# Mutations in a nanobody designed against a Pseudomonadota DNA methyltransferase

The target is a DNA methyltransferase from Pseudomonadota, possibly a single domain of it.

Target sequence: MRDHAKTTFARQLRRAMTPAEHHLWARLRQRQLGGCRFRRQHPLGPYIVDFACLEKHLVVEVDGSGHLDSVADVGRDDWLRQHGFTVVRCWNHDVLDRTELVLEVILGALG

Starting nanobody, numbered sequentially along the chain: QVQLQESGGGLVQPGGSLRLSCAASGTLISALDMGWYRQAPGKERELVASINTYGSTKYAESVEGRFTISRDNVKNTLYLQMNSLKPEDTAMYYCRDKTFSSWGQGTQVTVSS

Here is the predicted structure of the unmutated complex.
């Protein structure tokens, strides 16, 4: 659940998508995958997630080639899982180079 | 379709080593929680080792210090390095996608003199 204030704040803080996020969004938008509506840069609790399908309780995160803060990522994903979400985490290079396999993973998670 | 194919099993003497491989297709193991399971005759299938999407590993107490789970995301392959093998390690070993519960067909490991 999110409150109205966090929704407004998230819209103000929403950043531009990376090339990988753009690439994946082109395949997720308009119910193209499994008939599910994905939202991008969506606020959930204290976090803004890359993509969410709320009806299936699925979050998709696209990780860059930069250094991950594994402690922060674990805490974020644990919070999401405790609140009923399945989390799929994909690397930028897989989104760009192995797009169909990424979509198969996401489709499997939409179940 | 997700397919998991194990290889590398066989007959080995006690104290020996084997490396099991699980080649995945139709999925990306980098995006999945993966595990190795084993089933000895007359016993229930048990978790041996797991690796999550962050690379964090867990091991059954009976194999800790002797077995190492790893993966090669480029080759889309999961590994189990098994050292200091004992007769009680004899079992059919299975690769599993823990996220969506897909199983391989298994590879036999037999530890006998």
């Amino acid at each position: 659940m999110r409150d109205h204030a966090k929704t407004t704040f998230a819209r103000q803080l929403r950043r531009a998508m990376t090339p990988a996020e753009h690439h994946l969004w082109a395949r997720l938008r308009q119910r193209q995958l499994g008939g599910c509506r994905f939202r991008r840069q969506h606020p959930l609790g204290p976090y803004i997630v890359d993509f969410a399908c709320l009806e299936k309780h699925l979050v998709v995160e696209v990780d860059g080639s930069g250094h991950l803060d594994s402690v922060a990522d674990v805490g974020r994903d644990d919070w999401l899982r405790q609140h009923g979400f399945t989390v799929v985490r994909c690397w930028n290079h897989d989104v760009l180079d192995r797009t169909e396999l990424v979509l198969e993973v996401i489709l499997g998670a939409l179940g | 379709q997700v397919q998991l194919q194990e290889s590398g099993g066989g007959l080995v003497q006690p104290g020996g080593s084997l490396r099991l491989s699980c080649a995945a297709s139709g999925t990306l193991i980098s995006a999945l929680d993966m595990g190795w399971y084993r089933q000895a005759p007359g016993k229930e299938r048990e978790l041996v080792a797991s690796i999550n999407t962050y690379g964090s590993t867990k091991y059954a107490e009976s194999v800790e210090g002797r077995f190492t789970i790893s993966r090669d995301n480029v080759k889309n392959t999961l590994y189990l390095q098994m050292n200091s093998l004992k007769p009680e390690d004899t079992a059919m070993y299975y690769c599993r996608d823990k996220t969506f519960s897909s199983w391989g067909q298994g590879t036999q490991v037999t530890v006998s003199s």

All structures and effects on binding described here are computed by a model rather than measured.

## p.Ala31Leu, p.Leu32Val and p.Thr99Pro

With p.Ala31Leu and p.Leu32Val in CDR1 and p.Thr99Pro in CDR3, predicted binding is weaker than for the starting nanobody, which remains the baseline. In the baseline, Ala31 rests on target Val105, Leu32 grazes the same residue, and Thr99 has no consistent partner. The new design cannot be placed reliably on the target, and the loss cannot be assigned to any single mutation.

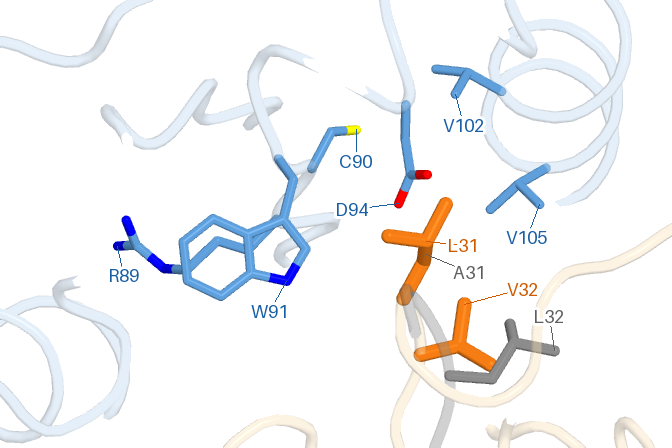
Close-up of p.Ala31Leu and p.Leu32Val with target Cys90, Val102 and Val105, showing old side chains in gray, new ones in orange and target residues in blue. Here and below, any dashes link polar atoms that lie close in one sampled model; some don't hold up in repeat predictions, and the text doesn't count them.

## p.Phe100Met

The CDR3 mutation p.Phe100Met is predicted to be harmful. Nanobody Phe100 lies against target Gly108 and Ala109, while the methionine design has no well-defined binding mode. Such small residues leave a flat patch on a helix, which may suit a rigid ring better than a flexible chain.

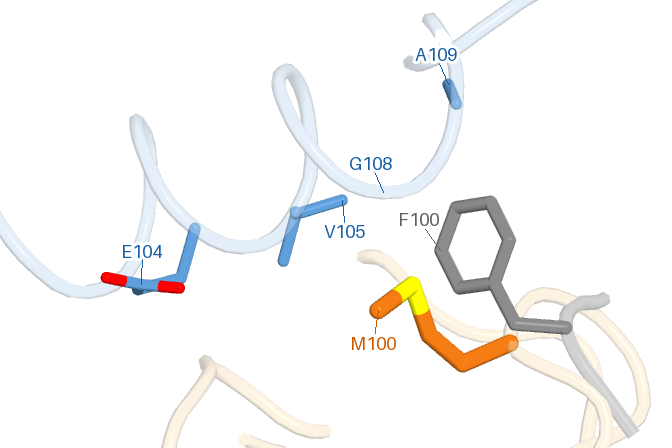
p.Phe100Met overlaid on the baseline pose, with target Val105, Gly108 and Ala109.

## p.Leu28Phe, p.Ser30Asn and p.Leu32Tyr

The modelled interface deteriorates when p.Leu28Phe, p.Ser30Asn and p.Leu32Tyr are combined in CDR1. Baseline Leu28 nestles against target Asp94, Leu101 and Val102, Ser30 hydrogen-bonds to Asp94, and Leu32 brushes Val105. All three replacements are larger and could crowd the interface, but the resulting pose is too uncertain to confirm this.

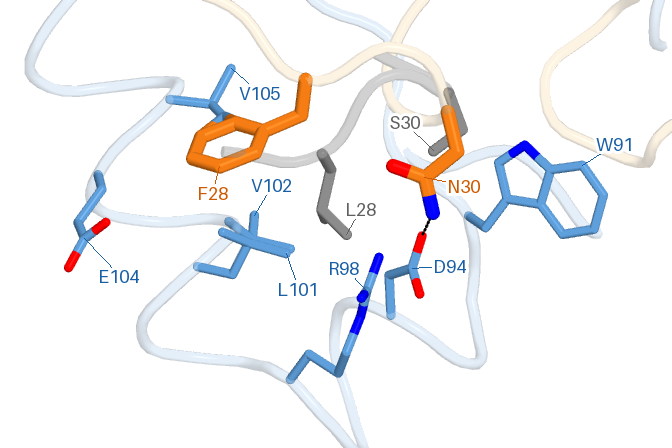
p.Leu28Phe and p.Ser30Asn with target Asp94, Leu101 and Val102.

## p.Leu28Ile

On its own, p.Leu28Ile is predicted to destabilize the complex. The leucine's fit against target Asp94, Leu101 and Val102 gives way to an unresolved pose. Isoleucine is equally large and hydrophobic but branches closer to the backbone, suggesting that shape matters at this CDR1 position.

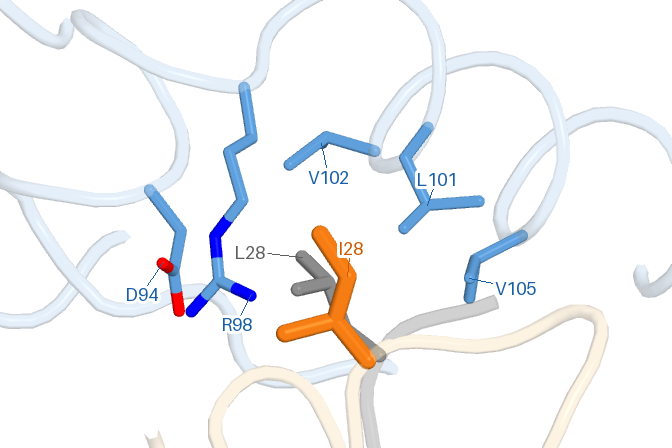
p.Leu28Ile with target Asp94, Leu101 and Val102.

## p.Tyr54Lys

The design carrying p.Tyr54Lys in CDR2 is expected to be a weaker binder. Nanobody Tyr54 contacts target Asp73, Val74 and Asp77 and forms a hydrogen bond with Asp77. Lysine could in principle pair with these aspartates, yet no dependable pose emerges. A positive charge seems not to replace the ring and its hydroxyl.

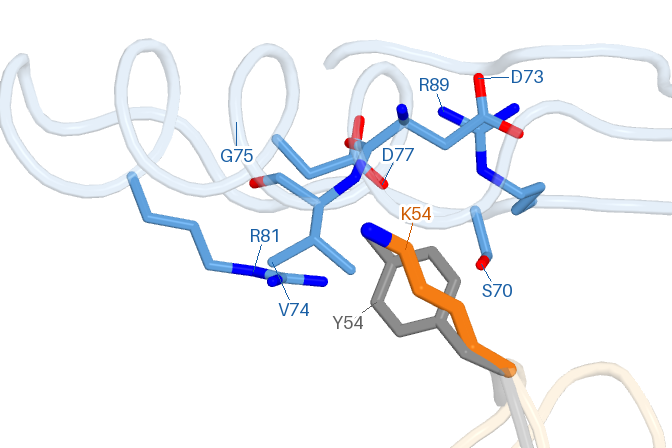
p.Tyr54Lys superimposed on the baseline pose, with target Asp73, Val74, Asp77 and Arg81.

## p.Ala31Leu, p.Asn52Ser and p.Thr53Ser

Combining p.Ala31Leu with the CDR2 mutations p.Asn52Ser and p.Thr53Ser gives weaker predicted binding. Of the original residues, only Ala31 touches the target consistently, at Val105, and the new design's placement is uncertain. Leu31 is common to this design and the first, but it is not tested alone and cannot be singled out as the cause.

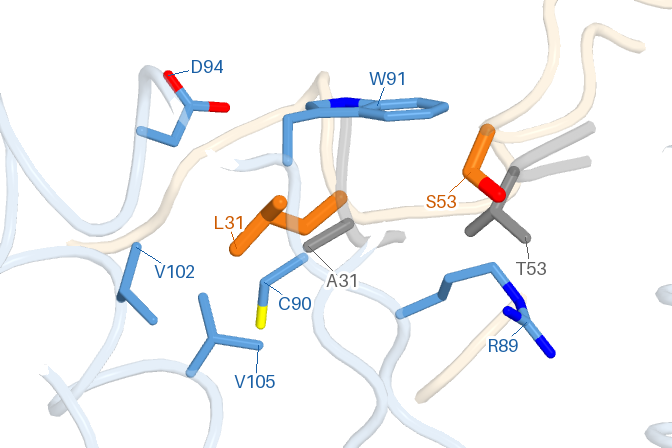
p.Ala31Leu and p.Thr53Ser with target Cys90, Val102 and Val105.

## p.Tyr54His

With p.Tyr54His, the modelled interface deteriorates. Histidine keeps an aromatic ring and can form hydrogen bonds, but the model finds no convincing arrangement to replace that of tyrosine on target Asp73, Val74 and Asp77. The smaller ring may lack the necessary reach and surface.

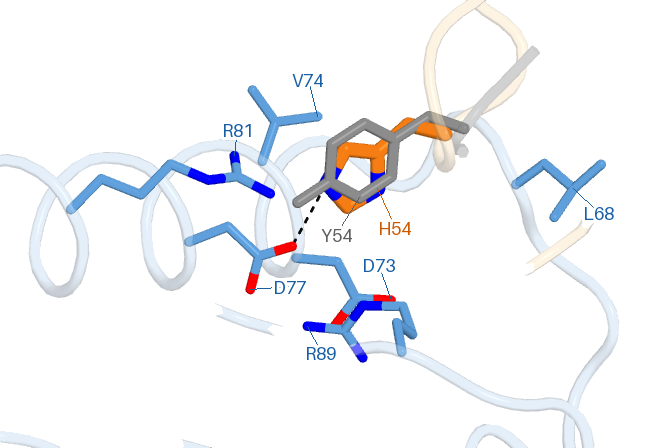
p.Tyr54His with target Asp73, Val74 and Asp77.

## p.Gly26Leu, p.Thr27His and p.Leu28Ile

Together, the CDR1 mutations p.Gly26Leu, p.Thr27His and p.Leu28Ile are predicted to be harmful. In the baseline, Gly26 skims target Leu101 and Glu104, and Thr27 skims Leu101 and Val105, beside the more closely packed Leu28. The new design has no trustworthy pose. Since p.Leu28Ile is unfavorable alone, the result says little about the other two mutations.

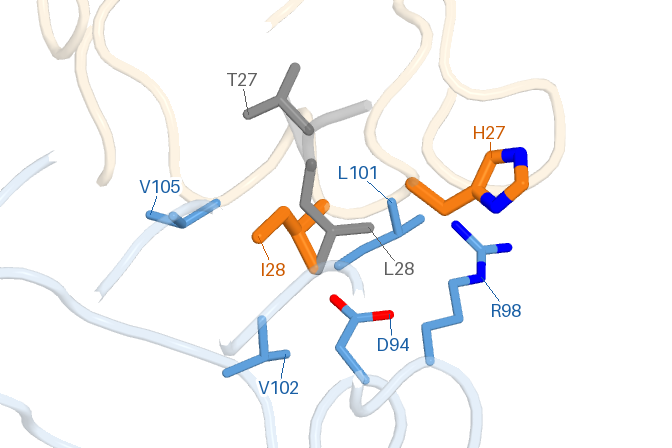
p.Leu28Ile and p.Thr27His overlaid on the baseline pose, with target Leu101, Val102 and Val105.

## p.Thr27Leu

Predicted binding is weaker with p.Thr27Leu. Nanobody Thr27 makes only glancing contact with target Leu101 and Val105. Leucine would seem to suit these hydrophobic neighbors, but the design does not settle into a clear pose, and the contacts do not explain why.

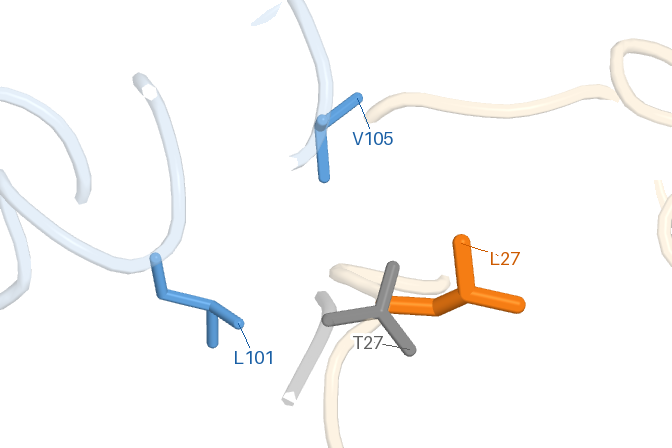
p.Thr27Leu with target Leu101 and Val105.

## p.Gly26His

The mutation p.Gly26His is predicted to stabilize the complex, and this design becomes the baseline. Like the glycine it replaces, His26 sits at the edge of the interface in marginal contact with target Leu101 and Glu104. The contacts therefore do not account for the gain, although replacing a flexible glycine might steady CDR1.

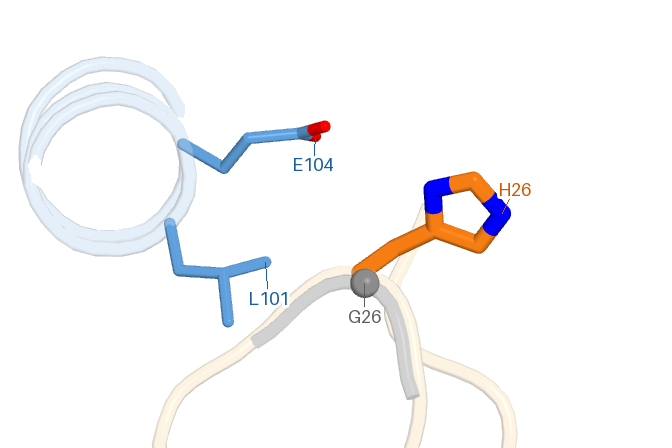
p.Gly26His with target Leu101 and Glu104.

## p.Phe100Tyr

Adding p.Phe100Tyr to the His26 baseline makes predicted binding much weaker. Phenylalanine covers target Gly108 and Ala109, whereas the tyrosine design cannot be positioned with confidence. The only difference is a hydroxyl, which may find neither room nor a polar partner on this patch.

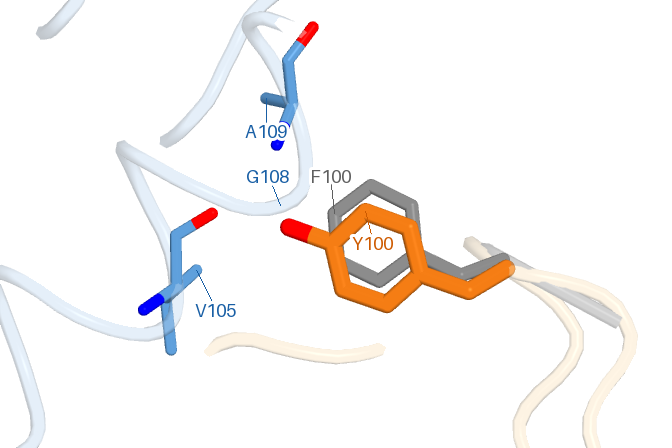
p.Phe100Tyr laid onto the baseline pose, with target Val105, Gly108 and Ala109.

## p.Ser30Tyr, p.Ala31Met and p.Thr99Leu

With p.Ser30Tyr, p.Ala31Met and p.Thr99Leu, the modelled interface improves greatly, and all three mutations join His26 in the baseline. Whereas Ser30 only hydrogen-bonds to target Asp94, Tyr30 keeps that bond, adds one to the backbone of Trp91, and lies against Cys90, Trp91 and Asp94. Met31 extends the alanine's contact with Val105 to target Cys90 and Val102, bridging a strand and a helix. Leu99 meets target Val105 and Gly108, where threonine had no steady contact.

The pose also shifts. Nanobody Leu32 now presses on target Val105, and Tyr54 leaves Val74 to lie along Asp77, Arg81 and Val87, hydrogen-bonding to Arg81 and the Val87 backbone. Nanobody Leu28 loses target Val102, and framework Asn73 loses its backbone hydrogen bond to target Arg98. Broader hydrophobic coverage plausibly outweighs these losses, but this design does not separate the contributions of the three mutations.

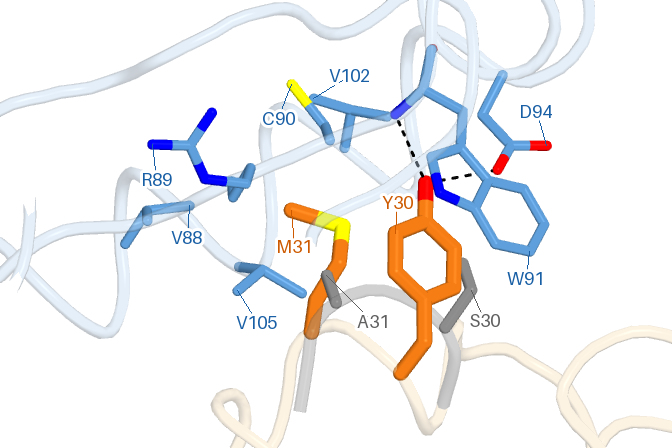
p.Ser30Tyr and p.Ala31Met with target Cys90, Trp91, Asp94, Val102 and Val105.

## p.Tyr30Arg, p.Tyr54Arg and p.Gly55Asp

The design with p.Tyr30Arg, p.Tyr54Arg and p.Gly55Asp is expected to be a much weaker binder. Arg30 forms a salt bridge with target Asp94 and still touches Trp91, but loses Cys90 and the bond to the Trp91 backbone. Arg54 pairs with target Asp77 and touches Val74, but gives up the tyrosine's hydrogen bonds and sits near the like-charged Arg81.

Nanobody position 55 has no steady contact before or after, and Leu32 comes away from target Val105. Taken together, the salt bridges appear not to compensate for the lost packing and hydrogen bonds.

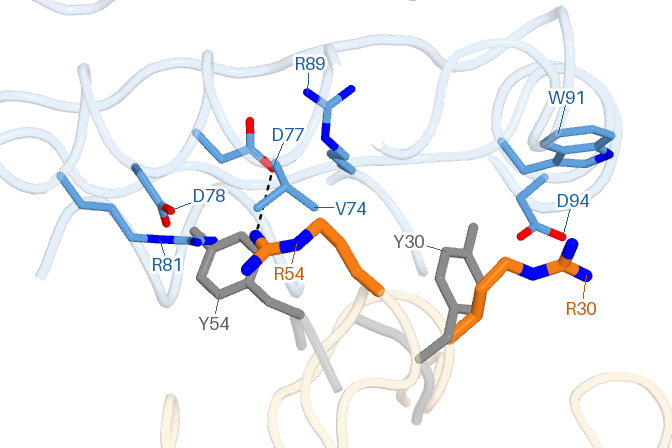
p.Tyr54Arg and p.Tyr30Arg with target Asp77, Arg81, Trp91 and Asp94.

## p.Met31Thr

The single mutation p.Met31Thr is predicted to destabilize the complex substantially. Threonine retains target Val105 but no longer reaches Cys90 or Val102. As the pose shifts, nanobody Leu32 and Leu99 lose Val105, and Leu28 trades target Arg98 for Val102. New contacts of His26 with target Glu104 and of Tyr54 with Val74 do not offset the loss. The long, nonpolar methionine probably fills space that a short, polar side chain leaves open.

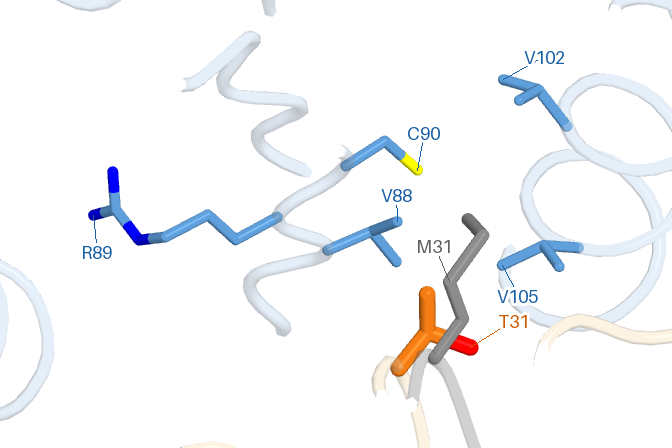
p.Met31Thr with target Cys90, Val102 and Val105.

## p.Tyr30Phe, p.Leu32Asn and p.Phe100Ile

Predicted binding is far weaker with p.Tyr30Phe, p.Leu32Asn and p.Phe100Ile. These mutations remove the hydroxyl of Tyr30 beside target Trp91 and Asp94, make the Leu32 position on Val105 polar, and take away the Phe100 ring that now covers Val105 and Gly108. No reliable pose remains, and any of the three could contribute.

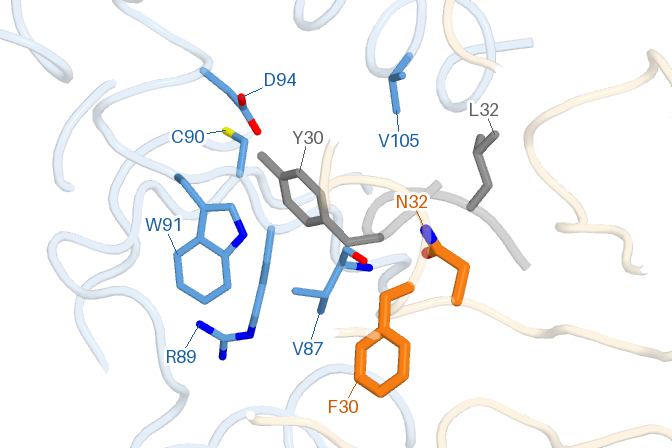
p.Tyr30Phe and p.Leu32Asn with target Trp91, Asp94 and Val105.

## p.Tyr30Asp

The modelled interface deteriorates sharply with p.Tyr30Asp. Asp30 keeps contact and a backbone hydrogen bond with target Trp91, but loses Cys90 and brings a negative charge close to Asp94, the tyrosine's hydrogen-bond partner. The nanobody moves, with Leu99 leaving target Val105 and Gly108, and Tyr54 exchanging Arg81 for contact with Asp73 and a hydrogen bond to Arg89. Charge repulsion and loss of the ring are both likely causes.

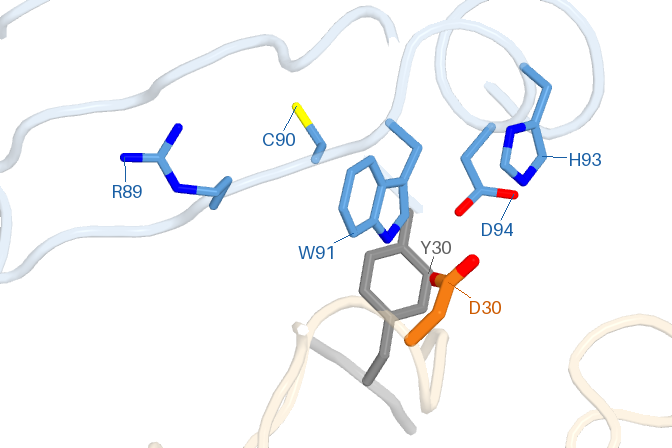
p.Tyr30Asp with target Cys90, Trp91 and Asp94.

## p.Phe100Leu

The mutation p.Phe100Leu is predicted to be very harmful. Leucine keeps target Gly108 but loses Val105, as does the neighboring nanobody Leu99. Farther away, Leu28 loses target Arg98, and Tyr54 swaps Arg81 for Val74. Together with the methionine and tyrosine results, this suggests that the site favors a flat, entirely nonpolar ring.

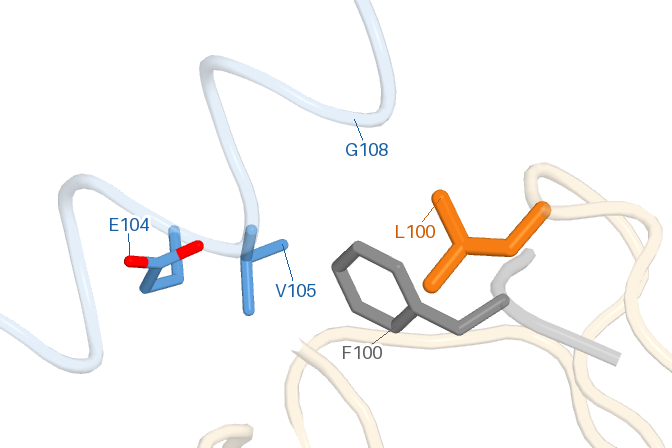
p.Phe100Leu with target Glu104, Val105 and Gly108.

## The resulting design

The best design carries p.Gly26His, p.Ser30Tyr, p.Ala31Met and p.Thr99Leu. Its interface is modelled with confidence, and its predicted binding is much stronger than that of the starting nanobody.

Final sequence: QVQLQESGGGLVQPGGSLRLSCAASHTLIYMLDMGWYRQAPGKERELVASINTYGSTKYAESVEGRFTISRDNVKNTLYLQMNSLKPEDTAMYYCRDKLFSSWGQGTQVTVSS

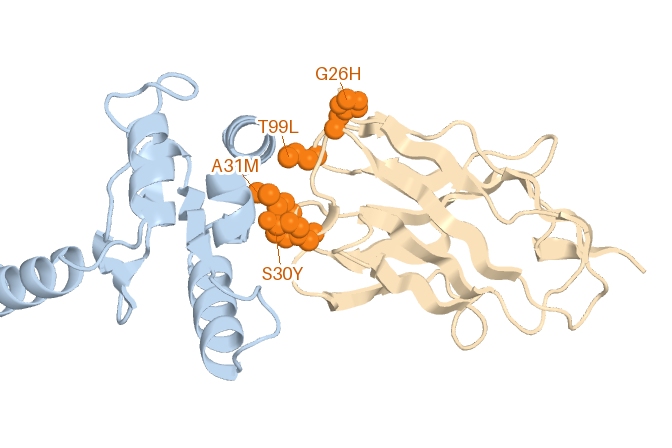
The whole final complex, with the target in pale blue, the nanobody in pale orange and side chains that differ from the start as orange spheres.

## What the target favors in a binder

The predictions favor broad hydrophobic coverage of the target helix around Val105, which nanobody Met31, Leu32, Leu99 and Phe100 all contact. Position 31 benefits from a long, nonpolar side chain that also reaches target Cys90 and Val102. Position 100 prefers phenylalanine over target Val105 and Gly108, and position 28 suits leucine against Asp94, Arg98 and Leu101. Leu32 and Leu99 fit this pattern, although neither position is tested alone. At the rim, histidine is favored over glycine at position 26 for reasons the contacts leave unclear.

At the more polar sites, the predictions favor tyrosines, which combine packing with hydrogen bonding. Nanobody Tyr30 engages target Cys90, Trp91 and Asp94, while Tyr54 engages Asp77, Arg81 and Val87.

The predictions argue against replacing either tyrosine with a charged residue, even where a salt bridge can form, and against placing an acidic side chain beside target Asp94. They also disfavor a short, polar residue at nanobody position 31 and leucine at position 27. Even conservative mutations, such as isoleucine at 28, histidine at 54, or tyrosine, leucine or methionine at 100, weaken predicted binding.